Biochemist: Which surface of the target does this binder cover? The target is an ATPase from Pseudomonadota, and the design is a 73-residue minibinder.

Target sequence: MDKYGVVSAADTVRFERLLPGPIERVWAFITESDKRAKWLAAGPMELRMGGGVELTFRNSTVSPIPESIPDKYKQHEDGVGFAAVITRCEPPRLLSHTWGGTDGAASEVTYELAPDGDKVLLVLTHRRLSGRAVMLSISGGWHTHLDILATLLNDEAPPPFWSTFGRLESEYERRFPRA

Starting binder: RSASVEYRDGVLTFRYEDEDGRVYELTADLSGDRRKALNNFKQAFYVMTAAGIIDMTFSELLDMVEEELRRHQ

Structural biologist: It covers a patch of helices, strands and loops rich in aromatic residues, including the target's Phe57, Trp99, Phe161, Trp162 and Phe165. The binder's first helix supplies much of the contact. The following loop and the start of its second helix lie near target Glu169, while its third strand passes target Ser68. Every complex we discuss is a model, and every binding outcome is a prediction rather than a measurement.

Biochemist: Each mutant is built on the best design so far, the incumbent, and compared with it. What does T57A do, in the loop before the binder's second helix?

Structural biologist: It is expected to reduce affinity. Binder Thr57 rests against the target's Ala133, Leu136 and Glu169, whereas alanine only grazes Ala133, Ser137 and Glu169. Removing threonine's methyl and hydroxyl groups probably spoils a close fit.

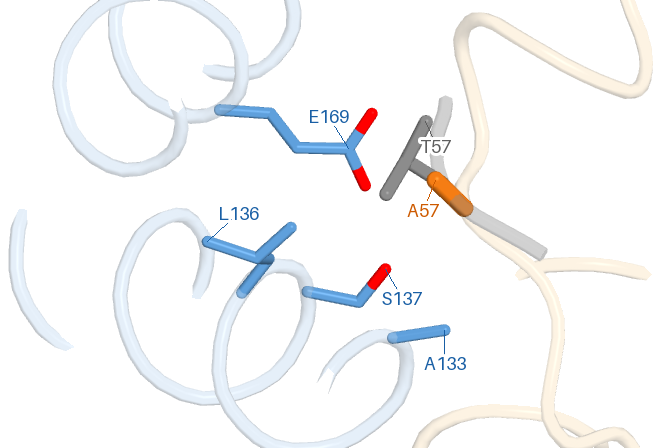
T57A near target Ala133, Leu136 and Glu169, with the old side chain in gray, the new one in orange and target residues in blue. These views use one predicted model apiece and draw its polar contacts as dashes; the text counts only contacts that most of the models share.

Biochemist: And D55E, in the same loop?

Structural biologist: Predicted affinity increases, so this mutant becomes the incumbent. Binder Asp55 hardly reaches the target's Ala133 and Val134, but glutamate forms a hydrogen bond to target Ser130. The charge is unchanged, so the likely advantage is the reach of one extra methylene. The gain comes even though binder Glu25 loses its backbone hydrogen bond to target Ser68.

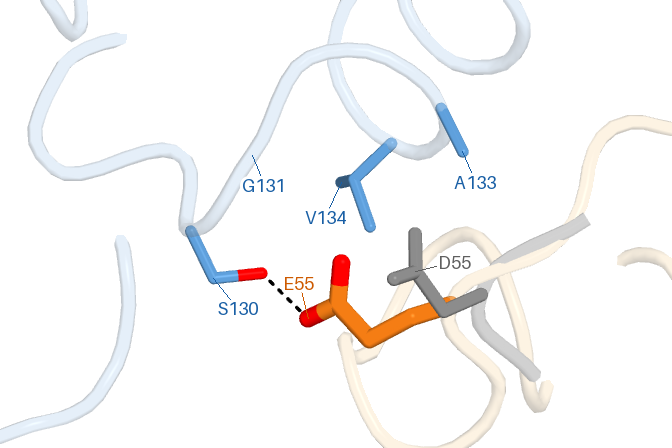
D55E beside target Ser130, Ala133 and Val134.

Biochemist: What about D33H/Y46N, which changes a loop and the first helix together?

Structural biologist: The pair is predicted to be strongly deleterious, and the binder can no longer be placed reliably on the target. Binder Asp33 has no consistent contact, while Tyr46 lies against the target's Asn59, Gly141, Phe161, Trp162 and Phe165 and hydrogen-bonds to its His145. Asparagine is too short and polar to replace that ring. I suspect the loss of tyrosine, though the two mutations are not separated.

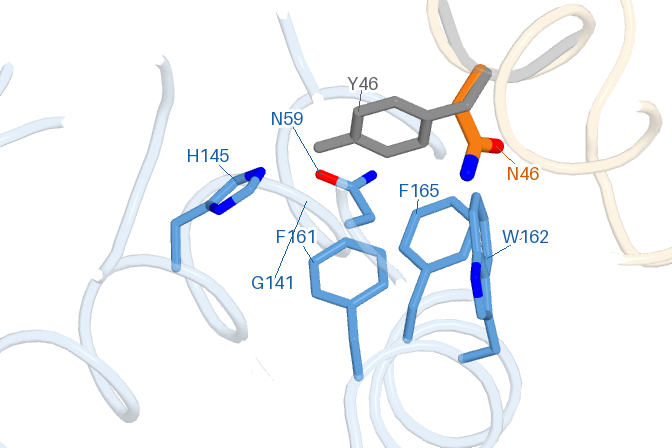
Y46N laid onto the earlier design's pose, among target His145, Phe161, Trp162 and Phe165.

Biochemist: How does K36W/V47F fare, with both mutations in the first helix?

Structural biologist: Predicted affinity decreases sharply, again with no trustworthy binding arrangement. In the incumbent, Lys36 merely brushes target His76, while Val47 sits against target Phe57, Val80 and Gly81. A phenyl ring may be too large for valine's place, but the tryptophan could also contribute.

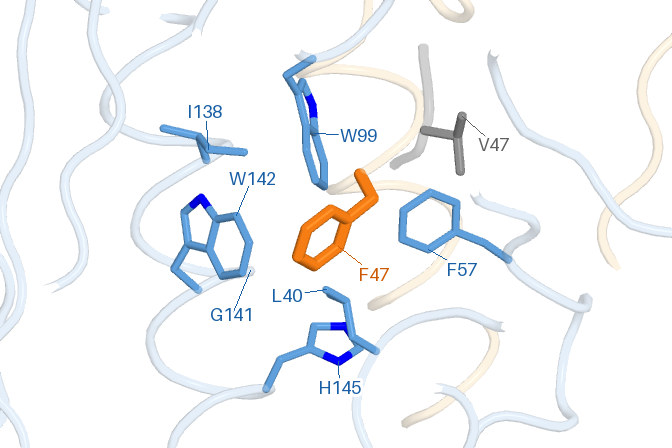
V47F with target Phe57, Trp99, Ile138 and Trp142.

Biochemist: What happens with N39D, also in the first helix?

Structural biologist: It is computed to be favorable and joins D55E in the incumbent. Binder Asn39 lightly touches the target's Ser60 and Trp162, and aspartate keeps only the faint contact with Ser60. That does not explain the gain. Adding a negative charge with little change in shape might improve the local electrostatics, but this is conjecture.

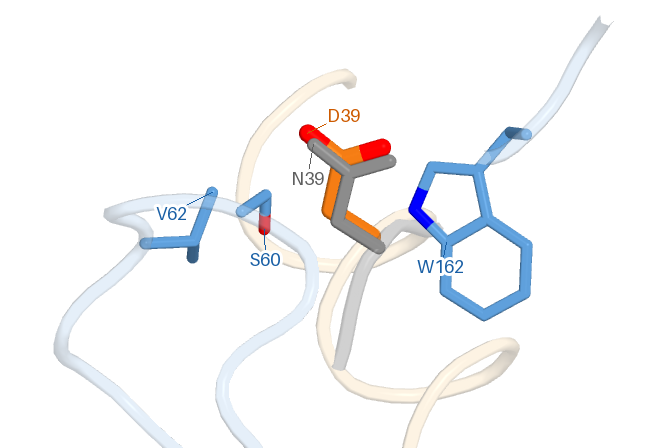
N39D near target Ser60, Val62 and Trp162.

Biochemist: And S59F, near the start of the second helix?

Structural biologist: That one is predicted to be deleterious. Binder residue 59 keeps its backbone hydrogen bond to target Glu169, and neighboring Phe58 even gains contact with target Gly166. The new ring finds no packing partner on the target, so it may simply leave a hydrophobic group exposed where a small polar one is more comfortable.

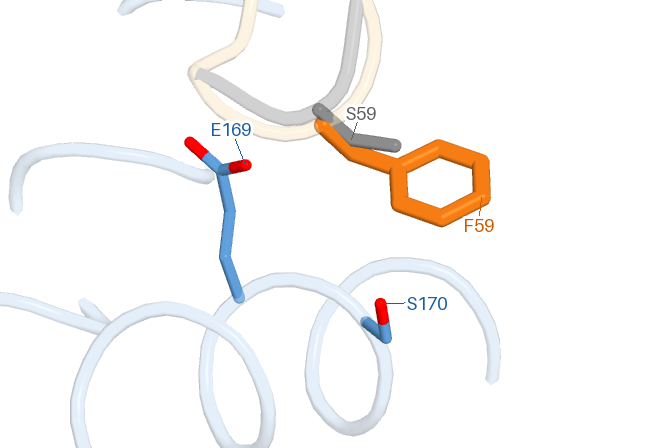
S59F beside target Glu169 and Ser170.

Biochemist: What does K36L do in the first helix?

Structural biologist: It is predicted to be neutral, and the incumbent stays. Binder Lys36 now just skims target Ser63, and leucine makes no lasting contact. The lysine's charge seems to contribute little at this edge of the interface.

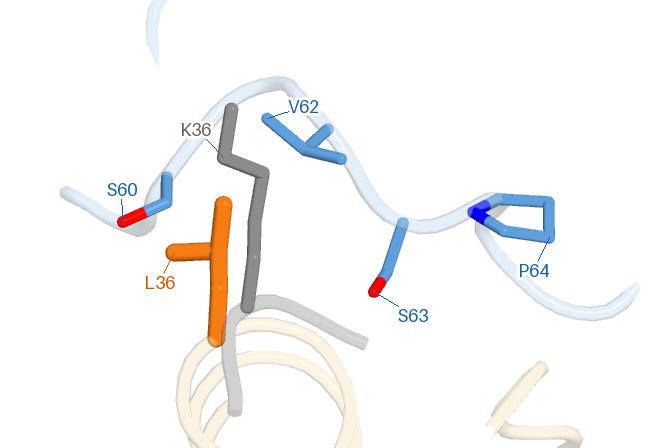
K36L near target Ser60, Ser63 and Pro64.

Biochemist: Back in the loop, how about T57R?

Structural biologist: It is expected to reduce affinity greatly. Arginine retains contact with target Glu169 and forms a salt bridge with target Glu173, but gives up threonine's packing against Ala133 and Leu136. Binder Ala51 also separates from target Gly100. A salt bridge made by a long, flexible side chain apparently cannot replace what the compact threonine provides.

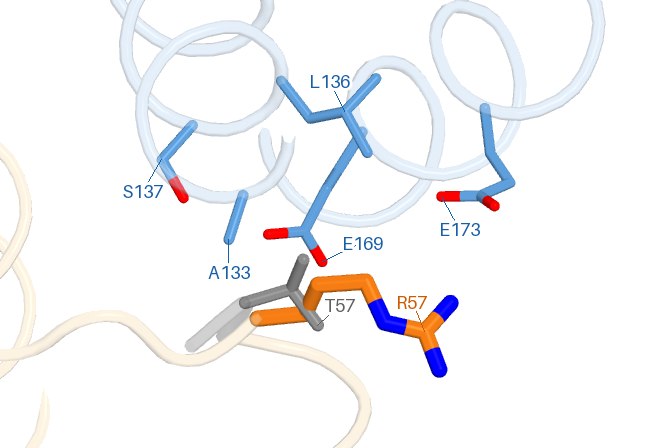
T57R with target Ala133, Leu136, Glu169 and Glu173.

Biochemist: What of E25I, in the third strand?

Structural biologist: Predicted affinity decreases. Binder Glu25 has only a glancing contact with target Ser68, and the isoleucine mutant restores the backbone hydrogen bond there. However, binder Gln43 loses its packing against target Val80, as does binder Ala51 against target Gly100. Tightening one edge may come at the expense of how the first helix sits.

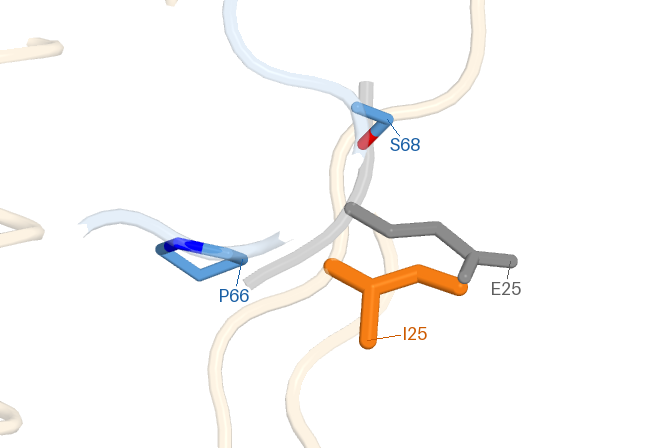
E25I beside target Pro66 and Ser68.

Biochemist: And E25F at the same position?

Structural biologist: It is computed to be highly unfavorable. The binder adopts a different pose, in which Phe25 leaves target Ser68 for the target's Glu54, Gly81, Phe82 and Ala83, with a hydrogen bond between its backbone and that of Gly81. Those contacts belong to another arrangement, so they cannot be read as additions to the existing interface.

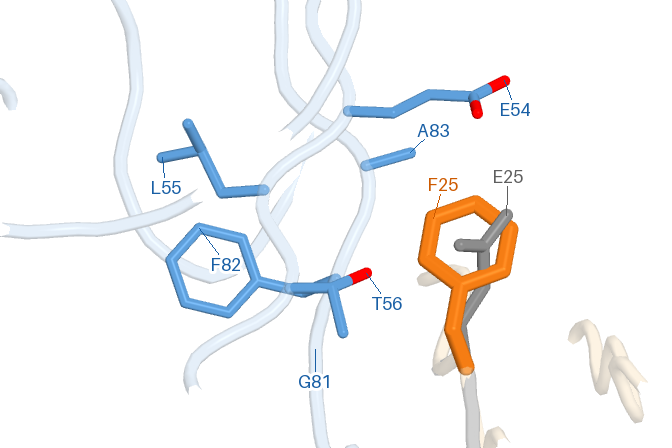
E25F with the old binder laid onto the new pose, near target Glu54, Gly81, Phe82 and Ala83.

Biochemist: How does A51K do, at the end of the first helix?

Structural biologist: Predicted affinity falls steeply. Binder Ala51 sits against target Gly100; lysine keeps that contact and also reaches target Phe82. Bringing a long, charged side chain up to an aromatic surface, with no acidic partner, plausibly costs more in lost hydration than the packing returns.

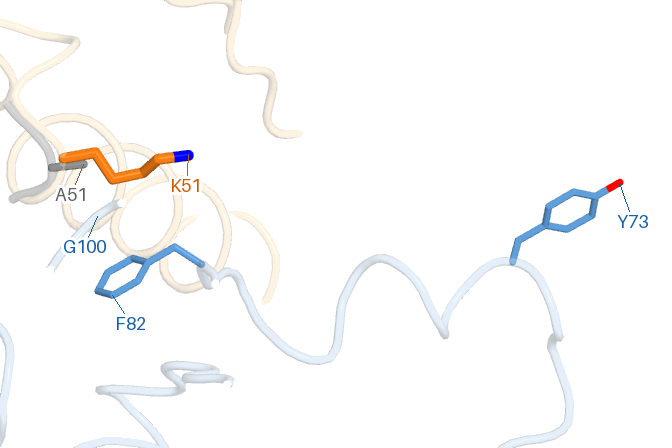
A51K with target Tyr73, Phe82 and Gly100.

Biochemist: What about V47M, one helical turn earlier?

Structural biologist: It is predicted to be strongly deleterious. Methionine keeps valine's contacts with target Phe57 and Val80 and adds Phe82, while binder Lys36 picks up target Thr61. But binder Gln43 loses both its hydrogen bond to the backbone of target Asn59 and its contact with Val80, and binder Ala51 leaves target Gly100. The longer side chain seems to unsettle its neighbors along the helix.

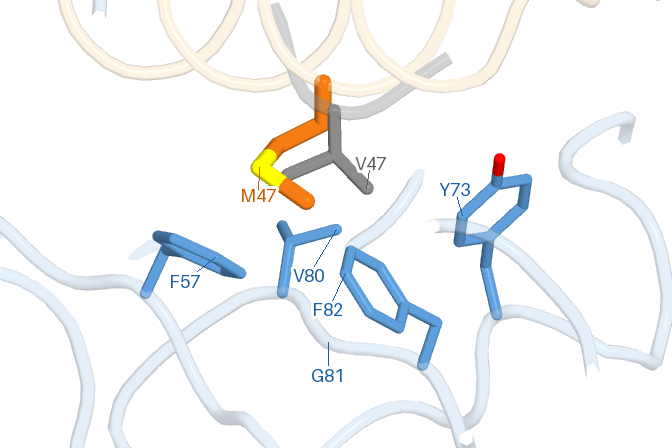
V47M among target Phe57, Val80 and Phe82.

Biochemist: And K42F, in that helix too?

Structural biologist: It is expected to reduce affinity. Both side chains lie against target Trp162. Elsewhere, binder Phe58 gains target Gly166 and binder Ala51 loses target Gly100, which gives no clear explanation. Lysine can offer a tryptophan both an aliphatic stem and a positive charge that attracts the ring face, so it may be the better partner here.

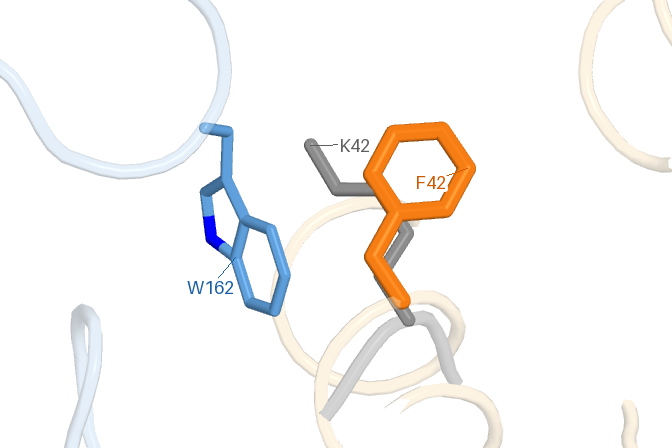
K42F beside target Trp162.

Biochemist: What does nearby N40H do?

Structural biologist: Predicted affinity is about the same, so the mutation is not kept. Binder Asn40 hydrogen-bonds to the backbone of target Pro64 and contacts both Pro64 and Pro66. Histidine leans on target Val80 instead, and the two sets of interactions appear roughly equivalent.

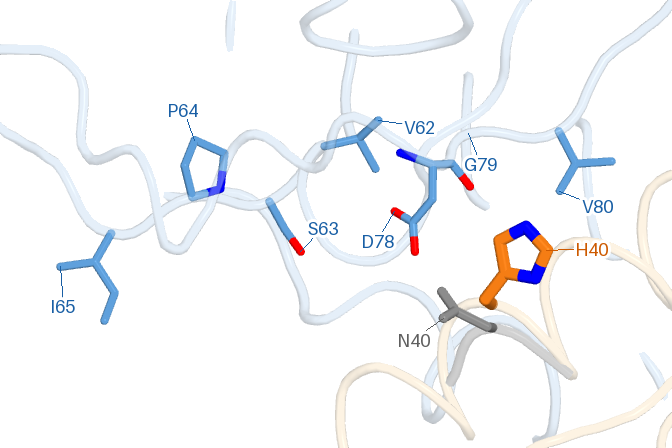
N40H near target Ser63, Pro64 and Val80.

Biochemist: How about V47I?

Structural biologist: It is computed to be very unfavorable. Isoleucine contacts target Phe57 and Val80 just as valine does. Binder Phe58 also gains packing against target Gly166, and binder Ser59 gains a hydrogen bond to target Glu169, so the contacts do not account for the drop. Together with methionine, and less directly the phenylalanine double mutant, it suggests that this site has little room for anything larger than valine.

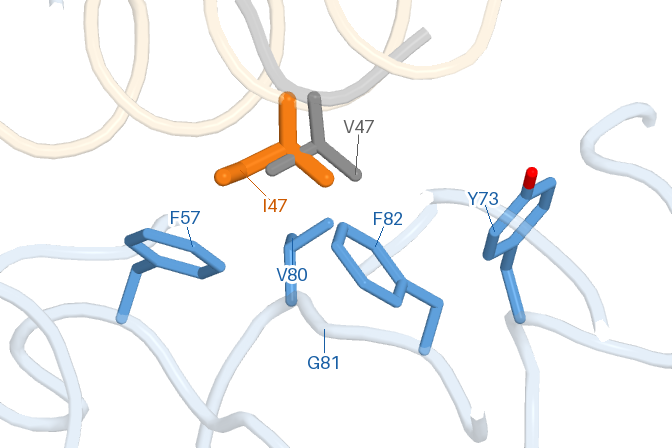
V47I among target Phe57, Val80 and Gly81.

Biochemist: What is the outcome for T57H in the loop?

Structural biologist: A large decrease in predicted affinity. Histidine preserves the contacts with target Ala133, Leu136 and Glu169 and adds a hydrogen bond to target Glu173, so lost contacts are not the explanation. Threonine often caps the start of a helix, and binder Thr57 directly precedes one. That role, along with its compact shape, could explain why alanine, arginine and histidine all fall short.

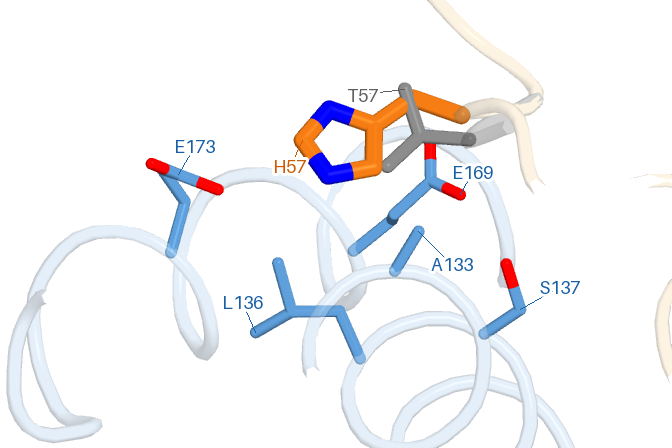
T57H with target Ala133, Leu136, Glu169 and Glu173.

Biochemist: And K36A/A50I, toward opposite ends of the first helix?

Structural biologist: This pair is expected to enhance affinity greatly, and both mutations enter the incumbent. Binder Ile50 keeps alanine's backbone hydrogen bond to target Trp99 and adds hydrophobic packing against the target's Phe57, Trp99 and Ile138. Binder Ala36 loses lysine's slight touch on target Ser63. Binder Gln43 and Ala51 also part from target Trp162 and Gly100, respectively, so those contacts look dispensable. Isoleucine filling a hydrophobic space is the likelier cause, especially as K36L is predicted to be neutral, but neither mutation is examined alone.

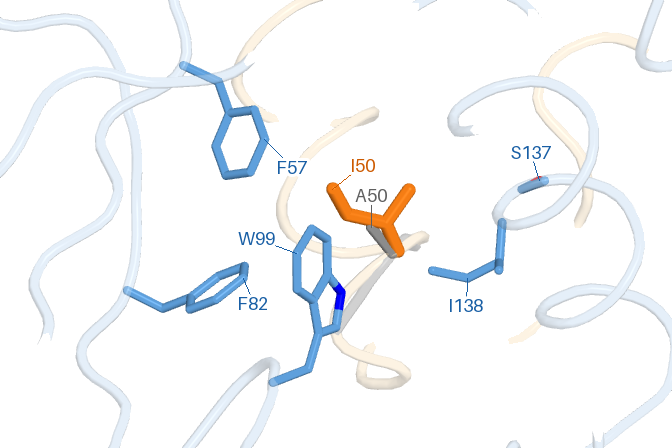
A50I among target Phe57, Trp99 and Ile138.

Biochemist: What does L61Q do in the second helix?

Structural biologist: It is predicted to be neutral, and the incumbent keeps leucine. Neither side chain makes a persistent contact with the target. Elsewhere, binder Asn40 gains packing against target Pro64, binder Phe58 a backbone hydrogen bond to target Ser137, and binder Ser59 a hydrogen bond to target Glu169, with no evident net benefit.

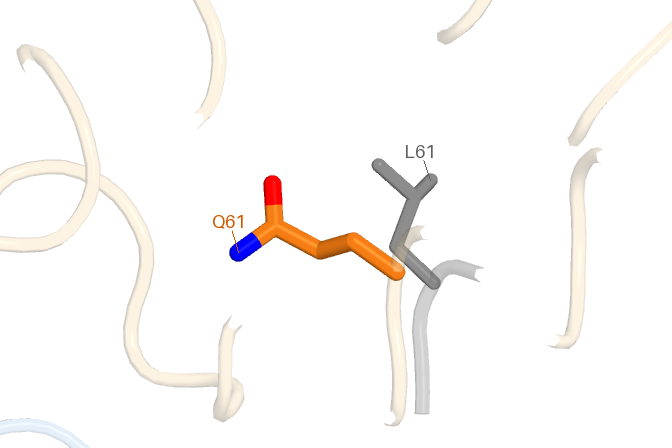
L61Q, with no target residue close enough to be drawn.

Biochemist: Which design comes out best overall?

Structural biologist: The one carrying K36A/N39D/A50I/D55E. Its predicted affinity is far higher than that of the starting binder, and its interface is modeled with confidence.

Final binder: RSASVEYRDGVLTFRYEDEDGRVYELTADLSGDRRAALDNFKQAFYVMTIAGIIEMTFSELLDMVEEELRRHQ

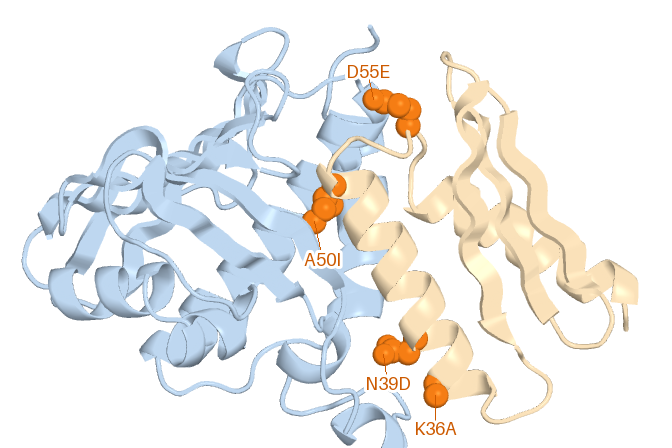
The whole final complex, with the target in pale blue, the binder in pale orange and the side chains that differ from the start as orange spheres.

Biochemist: So what does this target want from a binder?

Structural biologist: The predictions favor a helix presenting closely sized side chains to the aromatic surface. Binder Tyr46 lies against target Phe161, Trp162 and Phe165 and hydrogen-bonds to His145. Position 47 prefers the small, branched valine against target Phe57 and Val80, while position 50 accommodates isoleucine among target Phe57, Trp99 and Ile138. Alongside them, binder Lys42 meets target Trp162, and binder Gln43 bonds to the backbone of target Asn59.

Around that core, the predictions favor aspartate at binder position 39, a glutamate at 55 that reaches target Ser130, and threonine at 57. Binder Phe58 covers target Trp162 and Phe165, and the binder's backbone at 58 and 59 engages target Glu169. Binder positions 36, 40 and 61 appear more tolerant.

The changes to avoid in the binder are enlarging Val47, replacing Thr57 or probably Tyr46, placing lysine at 51, and putting large hydrophobic residues at 25, 42 or 59. An added salt bridge, hydrogen bond or packing contact is not enough by itself, since several mutants gain one and still lose predicted affinity.